# Side-chain substitutions in a nanobody against an archaeal TPR protein

The target is a TPR repeat-containing protein from Methanococcus voltae: MEDTAVNWFEEGVLNCNSNKPDYEKALICFKRVISSRKMAENEYEIWNLMSSIYHELGRDNLAMQCITNALKLAPKNPNLWIQKAQLLEQDNPEEAKKCFKKALEFSKVLNL

The starting binder is a nanobody (VHH): QVQLVETGGGLVQAGGSLRLSCAASGNFSYIIAMGWYRQAPGKQRELVAAIYGGRIIEYADSVQGRFTISRDNAKNAVYLQMNSLTPEDTAVYFCNALPLRPDGSGILDDYWGQGTQVTVSS

Folding the sequences together gives this model.
Amino acid sequence: MEDTAVNWFEEGVLNCNSNKPDYEKALICFKRVISSRKMAENEYEIWNLMSSIYHELGRDNLAMQCITNALKLAPKNPNLWIQKAQLLEQDNPEEAKKCFKKALEFSKVLNL
Amino acid sequence: QVQLVETGGGLVQAGGSLRLSCAASGNFSYIIAMGWYRQAPGKQRELVAAIYGGRIIEYADSVQGRFTISRDNAKNAVYLQMNSLTPEDTAVYFCNALPLRPDGSGILDDYWGQGTQVTVSS
């Protein structure tokens, strides 16, 4: 089961990083990894990858759901807050600003 | 390495205007935030204005309505138009930037210019 989950993860990555990416196949692979619960230490990264894919597909409501799940698992990760801010920037500028400030806080640049 | 170069400071009479410029160069993919801070003699460095992402702007209360920050993404530059200057605006102005790593994986570090003096005479 753990080796099978690693294979799904690797297949998911290959399908989003190729010259001709297959985002729908990548999402299927990542959902299988999450459902297996065999890569718990990497789960926030998988949610973040899925968020990026949904954004590329124009599915920003699903992208937001995925980044929110990633942040539940890794709430102090500055890169996740940047991702959330970028999703919010056009339509929710005040909330985007709060997210950028969170990213700065967790990168230890607040004393500037 | 990322380098920031400030220009546009100088001496101006009260009520006058100056335009500060800051250009970033180096190895990065995107600058997530750029801004201007200032430090007067005997005081702590304070935020003047910042741009987060492409369009999210913040001003200190003391400069709201008088200063305008803008950004040129193609040149990786940020500008501060300072109007209606008063002697209280006299300070060294520092450009600040937060670039992402070249692969886009996170914040590289905070970078600061060497500062440019703005002096407003009464």

The site is a helical surface near the target's C-terminus. It includes hydrophobic Ile82, Phe100, Ala103 and Leu104, polar Asn79, Gln86 and Ser107, and charged Glu89, Lys97 and Lys101.

All structures and outcomes here are computed, and none has been checked by experiment. Each trial makes one substitution in the best design so far and is compared with it, and only substitutions that come out ahead are carried forward. Numbering is sequential along each chain, including the nanobody's binding loops, CDR1 to CDR3.

## Trial 1: Ser105Tyr

Tyrosine replaces Ser105 in the binder's CDR3. The starting design has no reliable placement on the target, so the serine's contacts are unknown. Predicted binding is about the same. The variant cannot be placed reliably either, and serine stays.

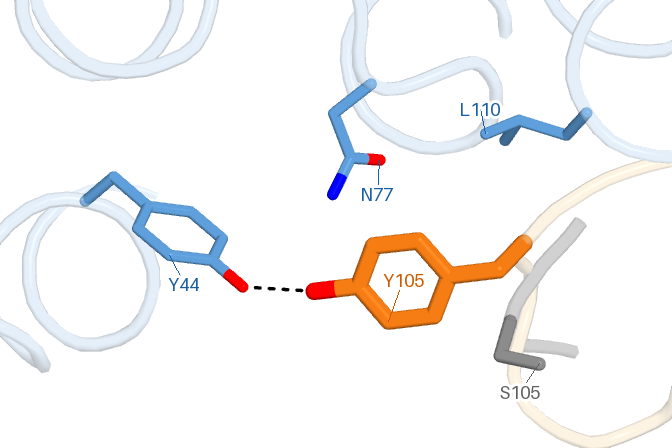
Ser105Tyr, with the old binder laid onto the new pose, the old side chain gray, the new one orange, and target Tyr44, Asn77 and Leu110 blue. Throughout, dashed lines are the polar contacts of just the one model drawn; a bond that most other predictions lack is treated as absent in the text.

## Trial 2: Leu108Ile

Binder Leu108, also in CDR3 and likewise without assignable contacts, becomes its isomer isoleucine. Predicted binding is far stronger, and the substitution is kept.

The nanobody now settles into a defined position. Ile108 rests against target Ala103, Leu104 and Ser107, and its backbone hydrogen-bonds to Ser107. Isoleucine branches closer to the backbone than leucine, which may both restrain the loop and suit the shape of this patch.

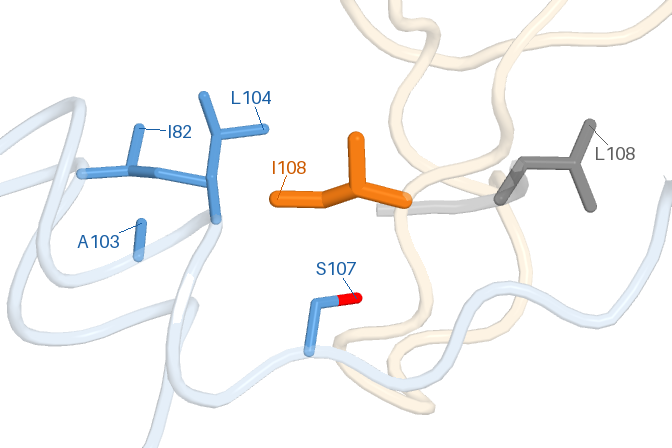
Leu108Ile with target Ile82, Ala103, Leu104 and Ser107, the old binder overlaid on the new pose.

## Trial 3: Ile32Gly

In the binder's CDR1, Ile32 touches target Ile82 and Leu104. With glycine in its place, the design comes out far behind in the prediction and has no dependable binding mode. Removing the side chain probably leaves a gap over two hydrophobic residues, and may also loosen the loop.

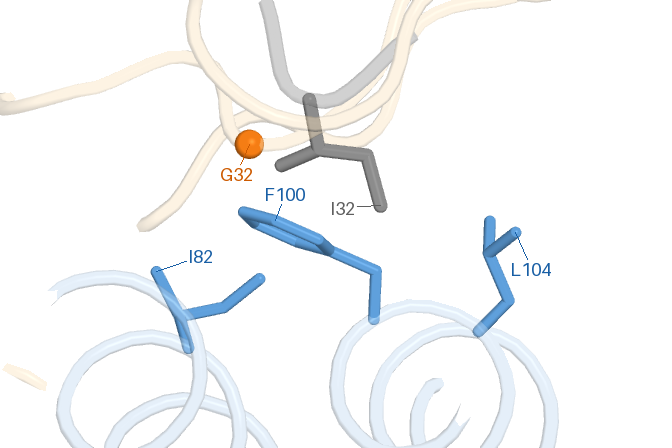
Ile32Gly beside target Ile82, Phe100 and Leu104.

## Trial 4: Ile56His

Histidine replaces CDR2 residue Ile56, which nestles among target Glu89, Pro93, Ala96, Lys97 and Phe100. Predicted binding is far weaker, and the nanobody's placement becomes uncertain. Even charged residues such as glutamate and lysine have nonpolar stems, so this pocket probably suits an aliphatic side chain better than a flat, polar ring.

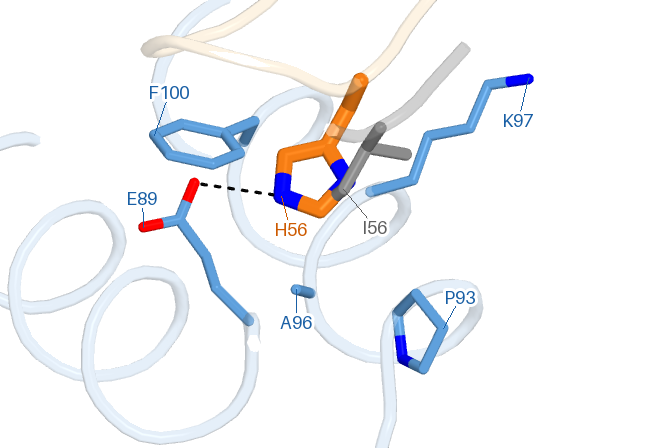
Ile56His among target Glu89, Pro93, Ala96, Lys97 and Phe100.

## Trial 5: Arg55Met

Binder Arg55, in CDR2, lies against target Glu89 and hydrogen-bonds to it through the backbone. Changing it to methionine leaves the prediction about level, so arginine remains.

Met55 preserves both interactions and also reaches target Gln90. The positive charge appears dispensable despite the acidic neighbor, perhaps because either long side chain can supply the packing.

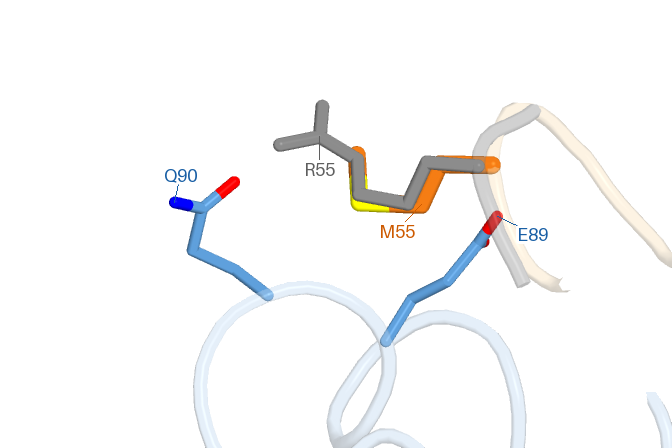
Arg55Met next to target Glu89 and Gln90.

## Trial 6: Gly106Leu

Leucine takes the place of CDR3 residue Gly106, whose backbone hydrogen-bonds to target Ser107. This variant comes out behind in the prediction.

The binder shifts, with Leu106 touching target Pro78 and bonding through its backbone to Asn79 instead. Binder Ile108 also reaches Pro78, but binder Tyr30, Ile32 and Arg55 lose their packing against target Ile82, Leu104 and Glu89, respectively. Making room for leucine seems to cost the other loops their fit.

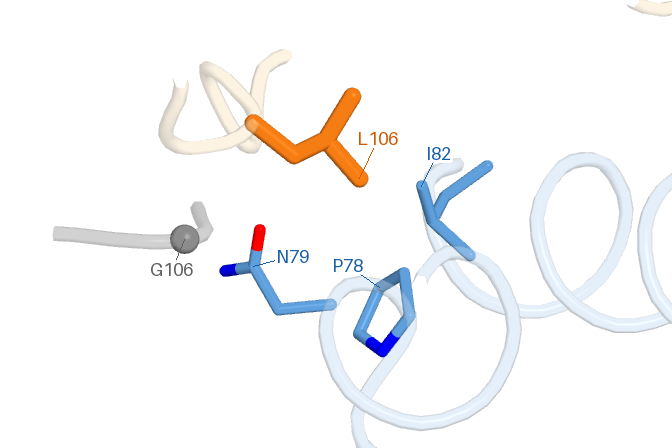
Gly106Leu with target Pro78, Asn79 and Ile82, the old binder overlaid on the new pose.

## Trial 7: Asp109Ile

CDR3 residue Asp109, which has no persistent contact with the target, becomes isoleucine. Predicted binding is essentially unchanged.

Ile109 meets target Leu112, and binder Tyr30 gains packing against target Gln86 and Phe100. Binder Ile108 adds a main-chain hydrogen bond with the backbone of target Lys108 but loses touch with Ala103. The added contacts bring no clear advantage, and aspartate stays.

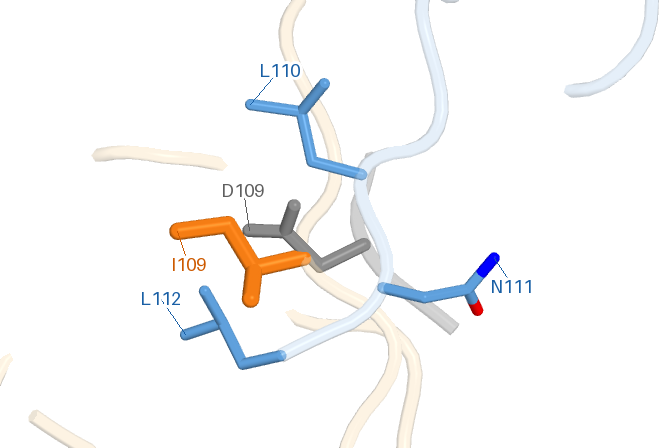
Asp109Ile near target Leu110, Asn111 and Leu112.

## Trial 8: Arg55Gly

Binder Arg55, with its packing and backbone hydrogen bond to target Glu89, is now reduced to glycine. The design falls far behind in the prediction, with no trustworthy placement.

Since methionine is tolerated, lost charge is an unlikely explanation. More plausibly, a side chain is needed here to cover Glu89 or to restrain a loop that already has glycines at 53 and 54.

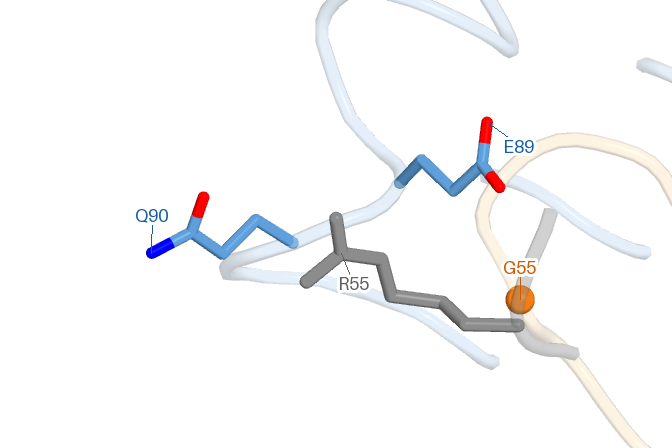
Arg55Gly with target Glu89 and Gln90, the variant overlaid on the earlier design's pose.

## Trial 9: Ile108Tyr

Tyrosine replaces binder Ile108, which contacts target Ala103, Leu104 and Ser107. Predicted binding is far weaker, and no well-defined complex emerges. The large phenolic ring probably fits poorly on a patch that distinguishes even leucine from isoleucine.

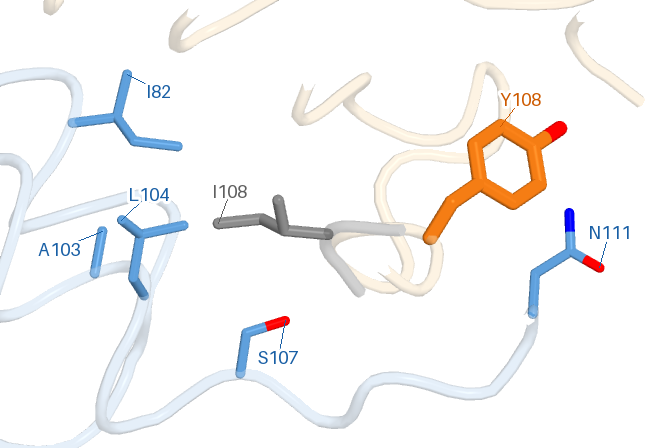
Ile108Tyr overlaid on the earlier design's pose, with target Ile82, Ala103, Leu104, Ser107 and Asn111.

## Trial 10: Leu98Asn

At the start of CDR3, binder Leu98 touches target Leu104. Swapping it for the smaller, polar asparagine puts the design ahead in the prediction, making this the best design so far.

Asn98 still touches Leu104, so the contacts do not explain the gain. The amide might suit the base of the loop better, but that is conjecture.

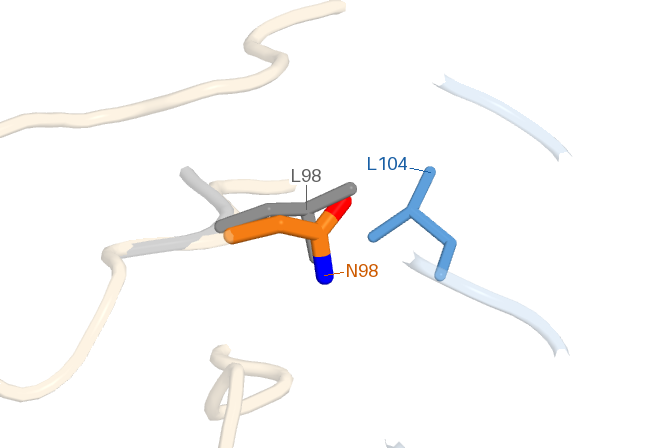
Leu98Asn beside target Leu104.

## Trial 11: Ile32Val

Binder Ile32, resting against target Ile82 and Leu104, is shortened by one carbon to valine. Predicted binding is stronger, and valine is carried forward.

Val32 holds both contacts, while nearby binder Tyr30 gains packing against target Phe100. Unlike glycine, valine retains a branched hydrophobic surface, and its smaller size may let CDR1 sit more snugly than isoleucine allows.

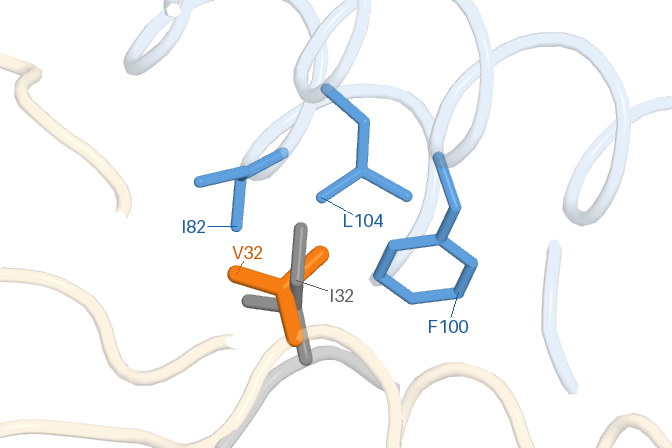
Ile32Val with target Ile82, Phe100 and Leu104.

## Trial 12: Gly53Thr

CDR2 residue Gly53, which only grazes target Glu89 and Phe100, becomes threonine. The variant comes out far behind in the prediction.

Thr53 presses against Phe100, and the backbone of binder Ile57 gains a hydrogen bond to target Lys97. In CDR1, however, Tyr30 loses target Ile82 and Phe100, and Val32 loses Ile82. The added bulk apparently pushes that loop away from the hydrophobic surface.

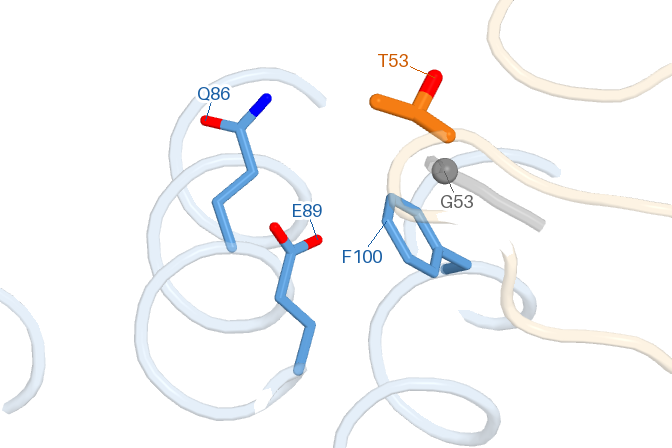
Gly53Thr near target Gln86, Glu89 and Phe100.

## Trial 13: Gly54Arg

Arginine replaces binder Gly54, whose backbone hydrogen-bonds to target Glu89. Predicted binding holds steady. Arg54 makes the same bond and adds no salt bridge, which suggests that the main chain does the work here. Glycine is retained.

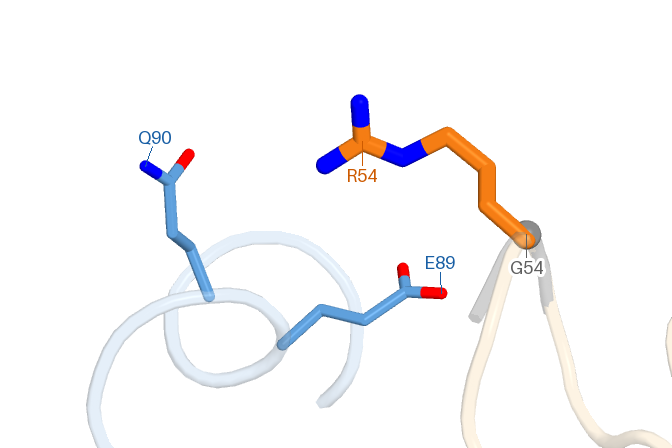
Gly54Arg beside target Glu89 and Gln90.

## Trial 14: Ile108His

Binder Ile108, seated on target Ala103, Leu104 and Ser107 with a backbone hydrogen bond to the last, becomes histidine. Predicted binding is far weaker.

His108 makes no lasting contact with the target. Elsewhere, binder Tyr30 loses target Phe100, and binder Glu58 loses target Lys97. As with tyrosine, a ring with polar character seems unable to reproduce isoleucine's fit, and the disturbance reaches beyond CDR3.

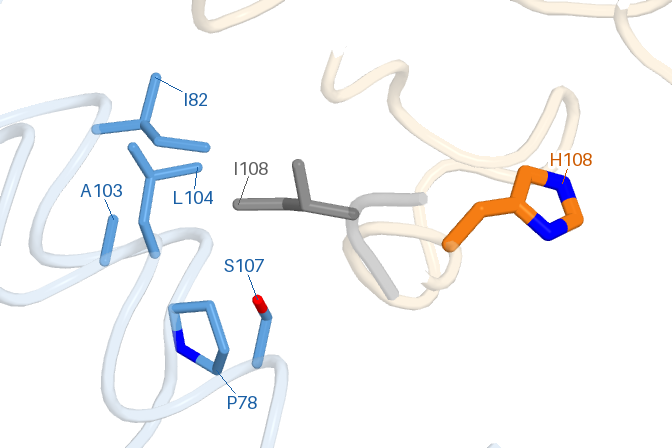
Ile108His with target Pro78, Ile82, Ala103, Leu104 and Ser107.

## Trial 15: Gly54Lys

Binder Gly54, bonded through its backbone to target Glu89, now becomes lysine. The design comes out neither ahead nor behind in the prediction. Lys54 keeps only that hydrogen bond, so placing a positive charge near the glutamate again appears to add little.

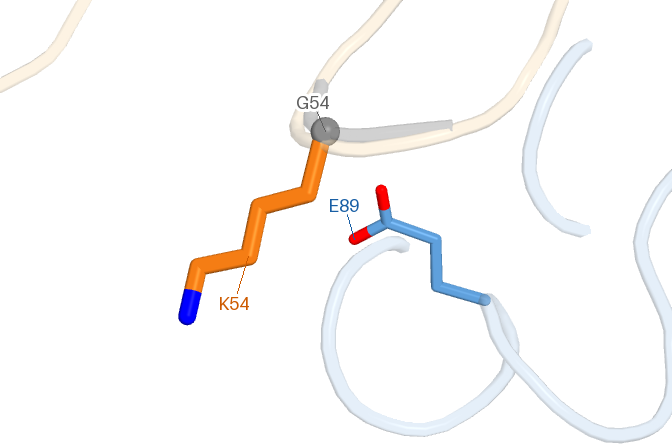
Gly54Lys next to target Glu89.

## Trial 16: Asp110Glu

CDR3 residue Asp110, which has no consistent partner on the target, is lengthened to glutamate. Predicted binding stays much as it was. Glu110 finds no partner either, as might be expected when the charge is conserved and the position lies outside the interface.

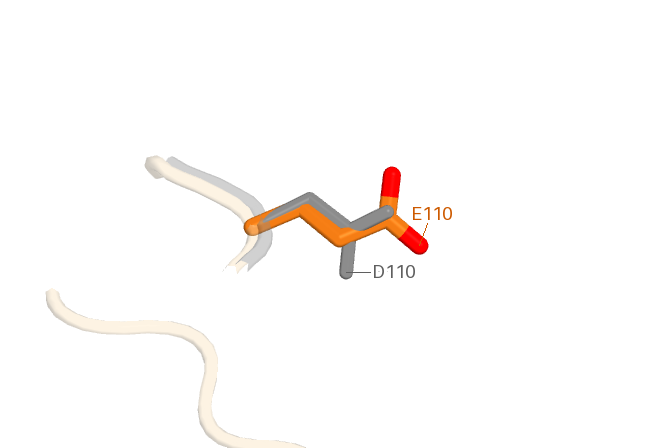
Asp110Glu, with no target residue close enough to be drawn.

## Trial 17: Ala33Leu

In CDR1, Ala33 just brushes target Leu104. Enlarging it to leucine gives about the same predicted binding.

Leu33 makes fuller contact with Leu104, while binder Glu58 loses its packing against target Lys97. The gain and loss may offset each other, and alanine remains.

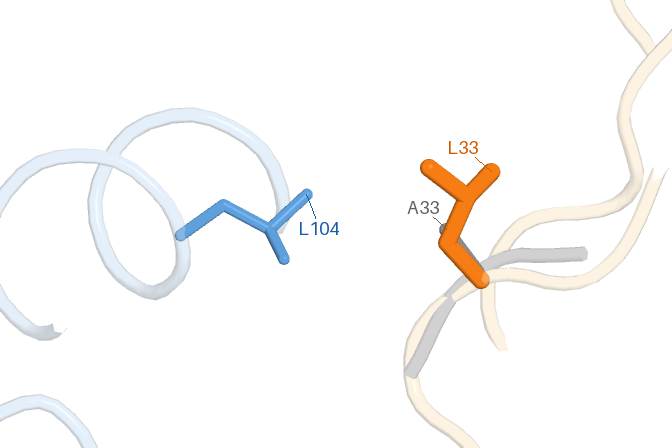
Ala33Leu beside target Leu104.

## Trial 18: Ile107Val

Valine replaces CDR3 residue Ile107, which has glancing contact with target Ser107 and Asn111. The prediction is effectively a tie, so isoleucine stays. Val107 skims the same residues and target Leu110, suggesting an edge position where one carbon matters little.

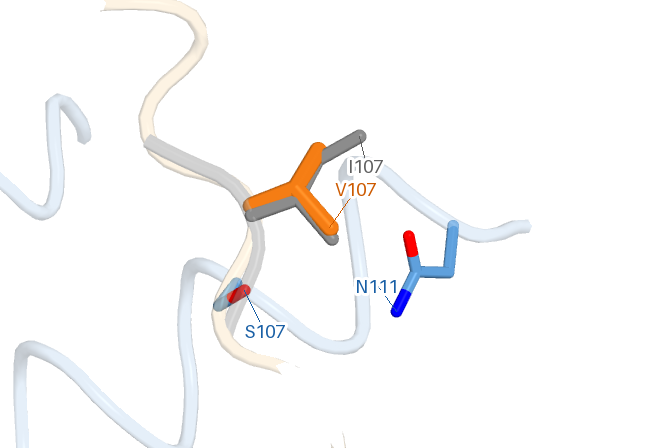
Ile107Val near target Ser107 and Asn111.

## The design with Ile32Val, Leu98Asn and Leu108Ile

The best design overall carries these three substitutions: QVQLVETGGGLVQAGGSLRLSCAASGNFSYIVAMGWYRQAPGKQRELVAAIYGGRIIEYADSVQGRFTISRDNAKNAVYLQMNSLTPEDTAVYFCNANPLRPDGSGIIDDYWGQGTQVTVSS

Its predicted binding is far stronger than that of the starting design, although confidence in the modelled interface is only moderate.

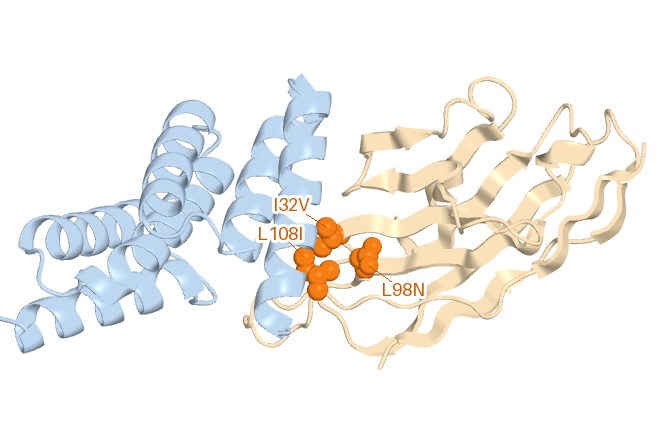
The whole final complex, with the target pale blue, the binder pale orange, and side chains that differ from the start as orange spheres.

## What this target wants from a binder

The predictions favor compact, branched hydrophobic side chains at three binder positions: Ile108 on target Ala103, Leu104 and Ser107, Val32 on Ile82 and Leu104, and Ile56 in the pocket between Glu89 and Phe100. At binder position 98, also beside Leu104, they prefer asparagine to leucine for reasons that remain unclear.

Other binder side chains fill out the modelled interface, though no trial varies them. Tyr30 covers target Ile82, Gln86 and Phe100 and hydrogen-bonds to Gln86. Tyr52 lies across target Lys97, Phe100, Lys101 and Leu104, Leu100 meets target Ile82, and Glu58 forms a salt bridge with target Lys101.

Much of the polar recognition uses the binder's backbone: Gly54 and Arg55 bond to target Glu89, Gly104 to Asn79, and Gly106 to Ser107. Position 54 accepts arginine or lysine without predicted benefit, while position 55 favors a long side chain, charged or not. The substitutions tried at binder positions 33, 107, 109 and 110 make little difference.

The predictions argue against leucine, tyrosine or histidine at binder position 108, histidine at 56, and glycine at 32 or 55. They also favor keeping glycine at 53 and 106, where the larger side chains tried gain local contacts at the expense of packing elsewhere.